The target was the bacterial small ribosomal subunit protein bS6.

Target sequence: MTKGGKMLNKYESMVVITPTLSEENAKKENESIKDFIKKNGGEILNSDEWGKKRLAYQINKFKEGYYFINYFTLDSTKLTKLDRFYKLHEYVIRNNILTK

Starting nanobody (VHH), numbered sequentially along the chain: QLQLVESGGGLVQAGGSLRLSCTASGSTSDMGWFRQGPGKEREFVAVIFFKSGRTYYVDSVKGRFTISRDNAKNTLYLQMNSLKSEDTAVYYCAAIARSGDSYSLYWGKGTRVTVSS

Folding the sequences together gives this model.
């Protein structure tokens, strides 16, 4: 849990990648997100790929996309860096980050 | 090493306008502006996406601020109109860039905007 005096918390983050990419490229984008987490001192615990999904009854701008759930540890002070990265990343069309 | 250099900050009266610039030393993907007001955390202001050209703004600046970019000059702009005292902050240019399969997030050093009443 604690490494070298840093506090590593557990997080779960859903990421929706734009459906305009191929499945192969959507997976590569999620790998790049996991790499960003690791570069910031995090550790990937698990990663679920739900594939391409579409919400049938609540259509607004973008409901379809490739859904990934990443489970990781990260220093809480680095979580804002991940959130800011998501805000700048065009292919990430939806996301959340939950503390576990 | 991607470098981002902001300019255009200064002192301006409420209701005035100011245009910020940010020049990148190399190729970027998506770019945006963040700001940090006195005693506050750095907050998102606006983003412009590289491929689509779409823009997004925090609600408090919609209709007053316009983000744009000039790809030939590797320059990002923020046109700020109808400035309010709460817009007083250090404004930071931000960019993501891809090297191989990795993304990196880059920041400028910031440019100070002070809006006097």
């Amino acid at each position: 849990m604690t490494k070298g005096g840093k506090m590593l918390n557990k997080y779960e983050s859903m990421v929706v990648i734009t459906p305009t990419l191929s499945e192969e490229n959507a997976k590569k984008e999620n790998e790049s997100i996991k790499d960003f987490i690791k570069k910031n001192g995090g550790e990937i615990l698990n990663s679920d790929e739900w594939g391409k999904k579409r919400l049938a009854y609540q259509i607004n701008k973008f409901k379809e996309g490739y859904y990934f759930i990443n489970y990781f540890t990260l220093d809480s002070t680095k979580l804002t860096k991940l959130d800011r990265f998501y805000k700048l990343h065009e292919y990430v069309i939806r996301n959340n980050i939950l503390t576990k | 090493q991607l470098q981002l250099v902001e300019s255009g900050g200064g002192l301006v009266q409420a209701g005035g306008s100011l245009r910020l610039s940010c020049t990148a030393s190399g190729s970027t993907s998506d770019m945006g502006w963040f700001r940090q007001g006195p005693g506050k955390e750095r907050e998102f202001v606006a983003v412009i996406f590289f491929k689509s050209g779409r823009t997004y703004y925090v609600d408090s600046v919609k209709g007053r601020f316009t983000i744009s970019r000039d790809n030939a000059k590797n320059t990002l702009y923020l046109q700020m109109n109808s400035l309010k005292s709460e817009d007083t902050a250090v404004y930071y240019c931000a960019a993501i860039a891809r090297s191989g399969d990795s993304y990196s997030l880059y920041w400028g050093k910031g440019t100070r905007v002070t809006v006097s009443s």

All structures and effects on binding were computed rather than measured.

## Design 1: S52T

Binder S52 hydrogen-bonded to target E90 through both backbone and side chain. S52T, applied to the starting nanobody, was predicted to yield a far looser binder. The variant could not be placed reliably, perhaps because threonine's extra methyl group crowded these bonds. The starting sequence remained the parent, meaning the best design so far.

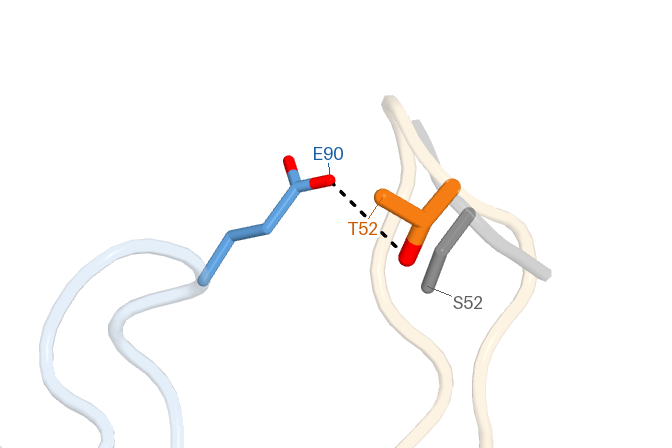
S52T beside target E90, with the old side chain gray, the new one orange and target residues blue. These views use one predicted model apiece and draw its polar contacts as dashes; the text follows the consensus of the predictions, so the two can differ.

## Design 2: S52N

Asparagine replaced the same serine facing target E90. Under S52N, predicted binding was far worse than the parent's, and no dependable pose emerged. Both replacements were polar but larger than serine, suggesting that hydrogen bonding here required a small side chain.

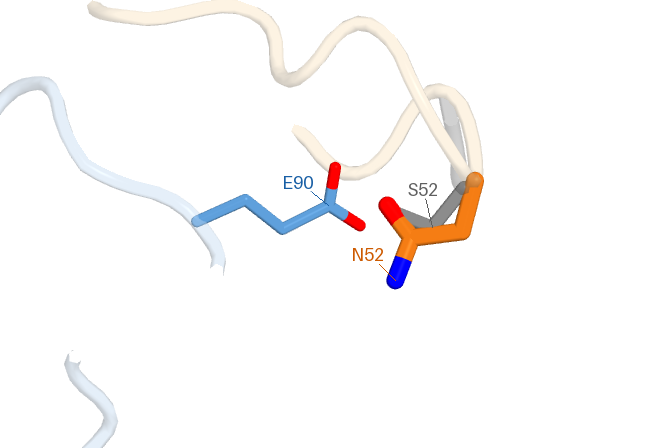
S52N, superposed on the parent's pose, near target E90.

## Design 3: K51R

Binder K51 made only a backbone hydrogen bond to target E90. Computed against the parent, K51R was positive for binding and was carried forward. R51 kept that bond and also hydrogen-bonded to and lay against target Y91. Arginine's flat guanidinium group suits an aromatic neighbor, which probably explained the gain.

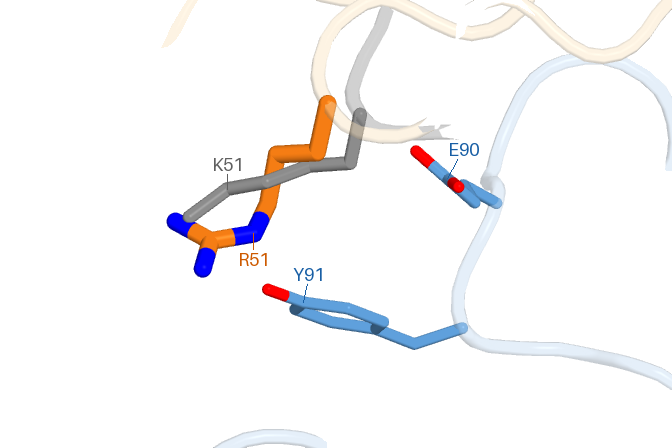
K51R with target E90 and Y91.

## Design 4: Y103F

Binder Y103 rested against target S32, F85 and H89, and its backbone bonded to target K39. Applied to the K51R parent, Y103F yielded a much looser binder in the prediction. Its placement was uncertain. The deleted hydroxyl may have mattered, since it had bonded to target E29 and H89 in the starting complex, although not in this parent.

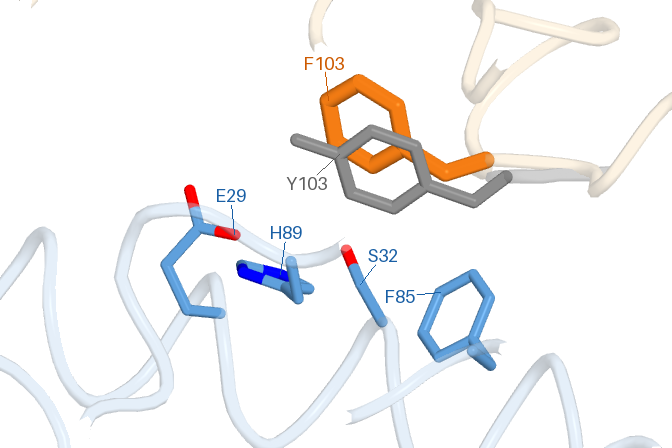
Y103F among target E29, S32, F85 and H89.

## Design 5: F49L and L105T

Binder F49 contacted target E90, while binder L105 lay against target F36 and K81. Under F49L and L105T, modelled binding was far worse, leaving the new contacts unresolved. Both mutations reduced nonpolar surface and may have loosened packing, but their effects could not be separated.

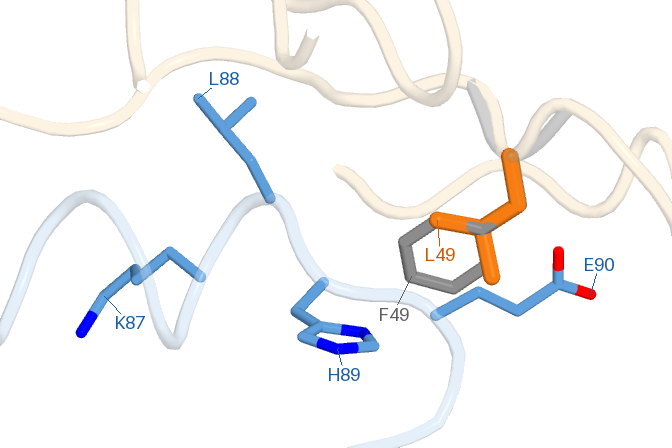
F49L, overlaid on the parent's pose, with target K87, L88, H89 and E90.

## Design 6: V47W and F50Y

Binder V47 touched target L88, and binder F50 only grazed target E90. Computed against the parent, V47W with F50Y was strongly negative for binding. No reliable complex was obtained. Tryptophan may have been too bulky beside L88, though neither mutation was tested alone.

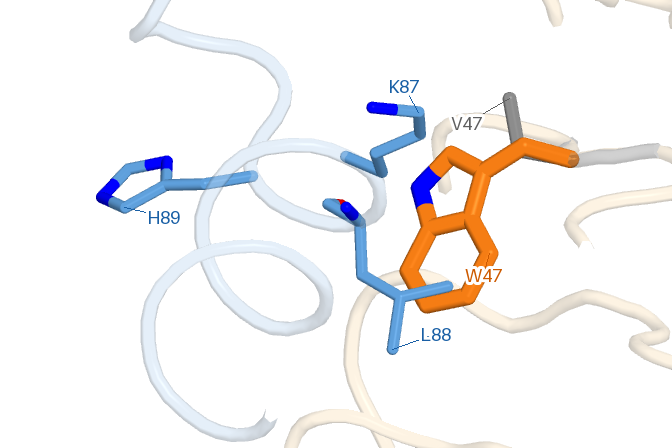
V47W, superposed on the parent's pose, near target K87, L88 and H89.

## Design 7: S104G

Binder S104 hydrogen-bonded to target K39. S104G was predicted to give a far looser binder, with no well-defined pose. Glycine removes the hydroxyl and makes the backbone more flexible, either of which could have unsettled this loop.

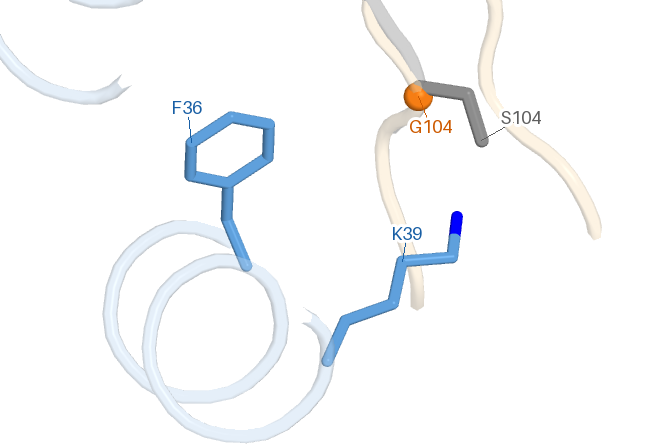
S104G beside target F36 and K39.

## Design 8: Y103N

Asparagine replaced the binder tyrosine that lay across target S32, F85 and H89. Under Y103N, computed binding was much worse. New contacts could not be assigned, but a short amide probably could not cover the surface that the ring had occupied.

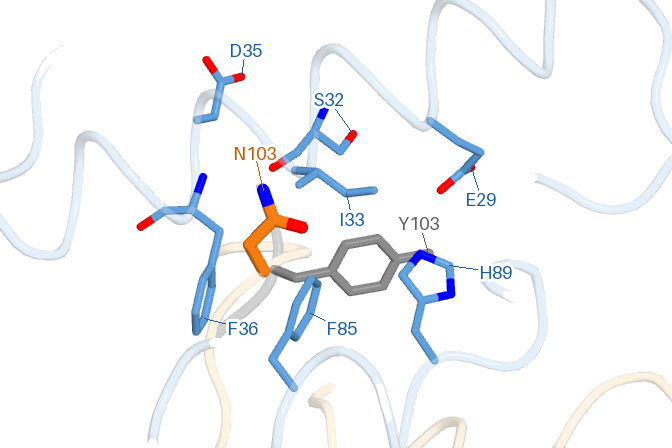
Y103N, overlaid on the parent's pose, with target residues including S32, F85 and H89.

## Design 9: R98E and Y103W

Binder R98 formed a salt bridge with target E29, and binder Y103 contacted target S32, K39, F85 and H89. Relative to the parent, R98E with Y103W was computed to be strongly negative for binding. The pose was uncertain. Repulsion from E29, crowding by the larger ring, or both could have been responsible.

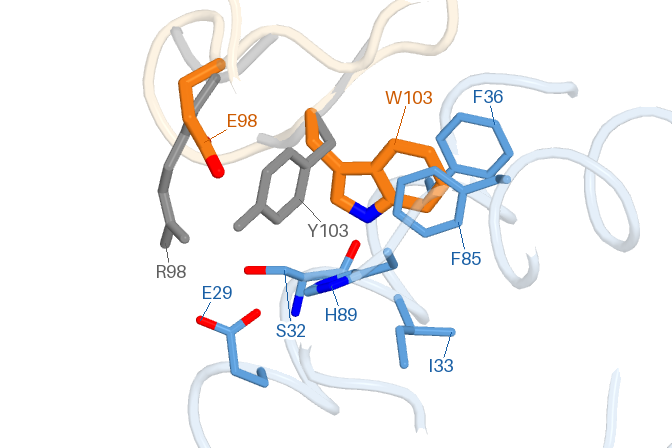
R98E and Y103W, superposed on the parent's pose, with target residues including E29, F85 and H89.

## Design 10: D30E and L105I

Binder D30 touched target L88 and E90, bonding to the E90 backbone despite their like charges. Binder L105 contacted target F36 and K81. Together, D30E and L105I yielded a far looser binder in the model, without a trustworthy pose. Both preserved chemical character, so altered length or branching was the likely cause, with neither mutation isolated.

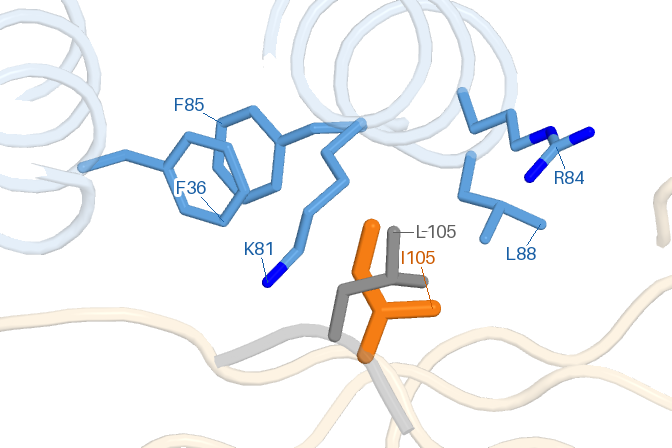
L105I among target F36, K81, R84, F85 and L88.

## Design 11: R98K and Y103A

These mutations replaced the binder arginine paired with target E29 and the ring resting on target S32, F85 and H89. Under R98K and Y103A, predicted binding was far worse. The variant could not be positioned with confidence. Lysine retained the charge, making loss of the ring the likelier cause, although this design alone could not establish that.

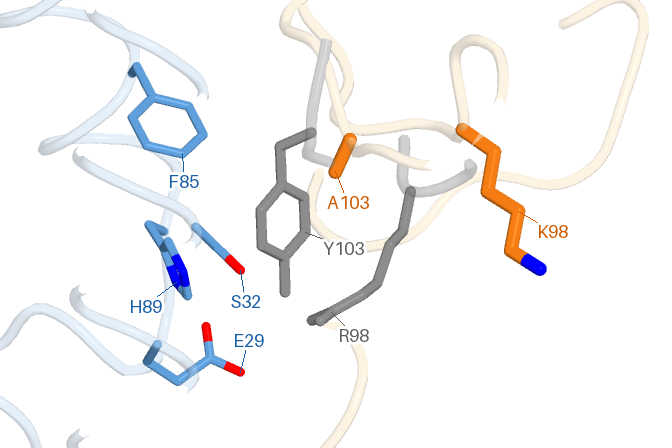
R98K and Y103A, overlaid on the parent's pose, with target E29, S32, F85 and H89.

## Design 12: R98N

Asparagine replaced binder R98, the salt-bridge partner of target E29. Computed against the parent, R98N was strongly negative for binding and gave no dependable complex. A short, neutral side chain presumably lacked both the reach and the charge to engage E29.

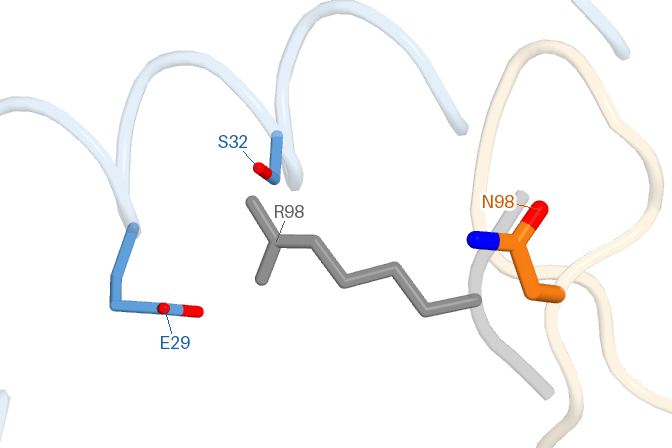
R98N, superposed on the parent's pose, near target E29 and S32.

## Design 13: R98K

Binder R98, paired with target E29, was changed to lysine with no accompanying mutation. R98K yielded a binder predicted to be tighter and joined K51R in the parent. K98 kept the salt bridge, and binder Y103 gained a hydrogen bond to target H89. The slimmer cation may have let that tyrosine settle more favorably. This result also implicated Y103A in the loss seen in design 11.

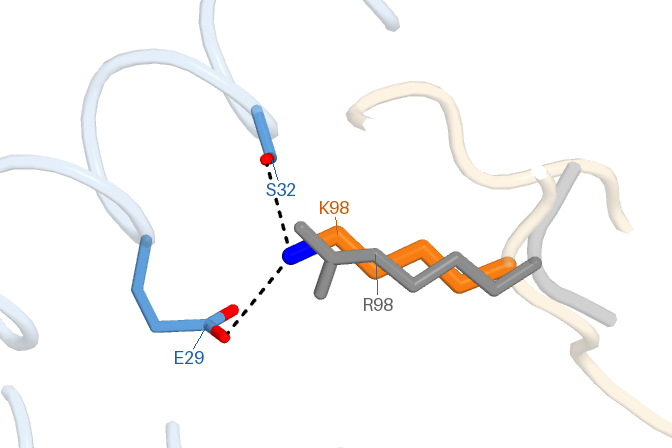
R98K beside target E29 and S32.

## Design 14: R51Y

Binder R51 bonded to target E90 through its backbone and engaged target Y91 by packing and hydrogen bonding. Under R51Y, modelled binding was far worse, and the pose was unresolved. Since lysine and arginine both supported a complex, this position appeared to prefer a flexible cation near acidic E90.

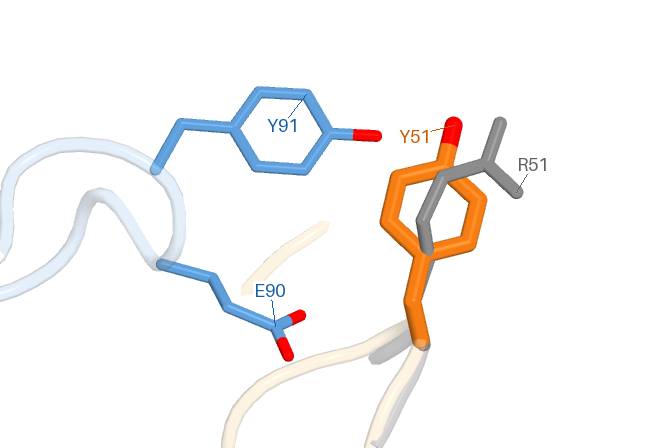
R51Y, overlaid on the parent's pose, with target E90 and Y91.

## Design 15: S29N and S104Y

Binder S29 had no persistent target contact, whereas binder S104 hydrogen-bonded to target K39. Computed against the parent, S29N with S104Y was positive for binding, and both were carried forward. N29 likewise made no lasting contact. Y104 lay against K39, which lost its hydrogen bonds to binder positions 102 and 104. Ring packing along the lysine's aliphatic chain may have outweighed those losses, but an indirect contribution from N29 could not be excluded.

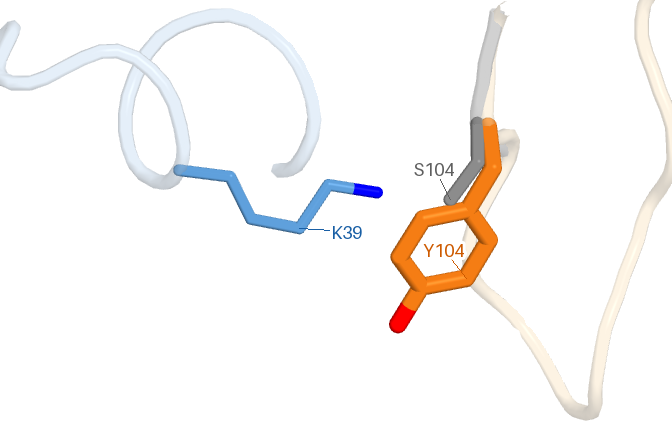
S104Y beside target K39.

## Design 16: Y103F and L105F

In the new parent, binder Y103 touched target E29, S32, F85 and H89, bonding to E29 and, through its backbone, to target K39. Binder L105 contacted target F36 and K81. Y103F with L105F was predicted to yield a far looser binder, whose placement was unreliable. Losing the hydroxyl may have sufficed, as in design 4, so the effect of L105F remained unknown.

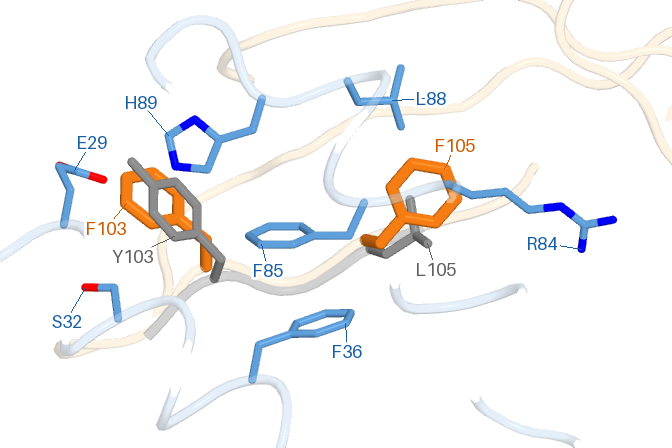
Y103F and L105F with target residues including E29, F36, F85 and H89.

## Design 17: Y103L

Leucine replaced the binder tyrosine that bonded to target E29 and lay against target S32, F85 and H89. Under Y103L, expected binding was much worse, with no credible pose. As with phenylalanine, hydrophobicity alone seemed insufficient, suggesting a need for both ring and hydroxyl.

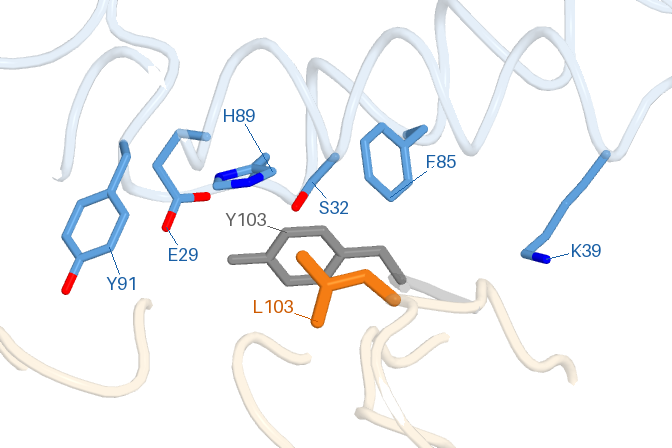
Y103L among target E29, S32, K39, F85, H89 and Y91.

## Design 18: Y104W

Binder Y104 rested against target K39. Computed against the parent, Y104W was strongly negative for binding. No reliable contacts were available to explain this. Serine and tyrosine, unlike glycine and tryptophan, carry a hydroxyl, which may have mattered, as may the bulk of the indole.

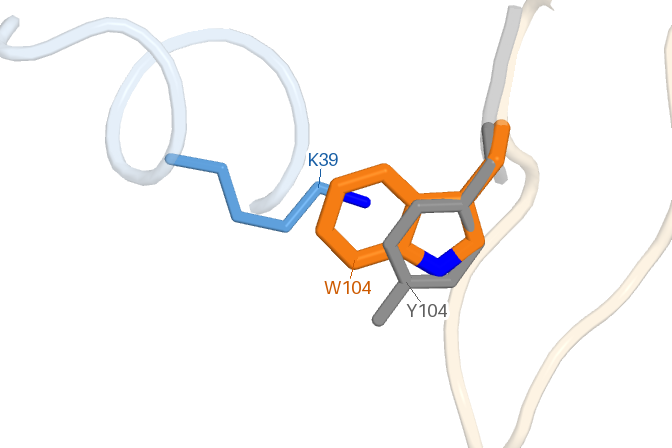
Y104W, superposed on the parent's pose, near target K39.

## Final design and target preferences

Design 15, carrying S29N, K51R, R98K and S104Y, was the best overall. Its predicted binding was far better than that of the starting nanobody, and its interface was modelled with moderate confidence.

Final sequence: QLQLVESGGGLVQAGGSLRLSCTASGSTNDMGWFRQGPGKEREFVAVIFFRSGRTYYVDSVKGRFTISRDNAKNTLYLQMNSLKSEDTAVYYCAAIAKSGDSYYLYWGKGTRVTVSS

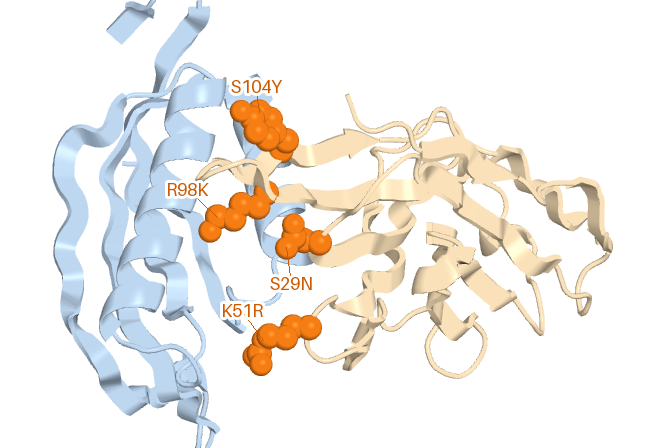
The final complex, with the target pale blue, the binder pale orange and side chains differing from the start as orange spheres.

The predictions favored a nonpolar core flanked by precisely sized polar contacts. Binder F34, V47, I96 and L105 together covered target F36, F85 and L88, while binder R42, F44 and W107 met target R84 or K87. Of these, only V47 and L105 were varied, and never alone. Around target E90 and Y91, the preferred binder residues were arginine at 51 and a small serine at 52, with D30 and F49 retained. Toward target E29, position 98 favored a cation, lysine over arginine, and position 103 favored tyrosine over every replacement tried. Tyrosine at 104, tested alongside N29, suited target K39.

The predictions argued against enlarging binder S52, removing the positive charge at 51 or 98, replacing Y103, or placing glycine or tryptophan at 104.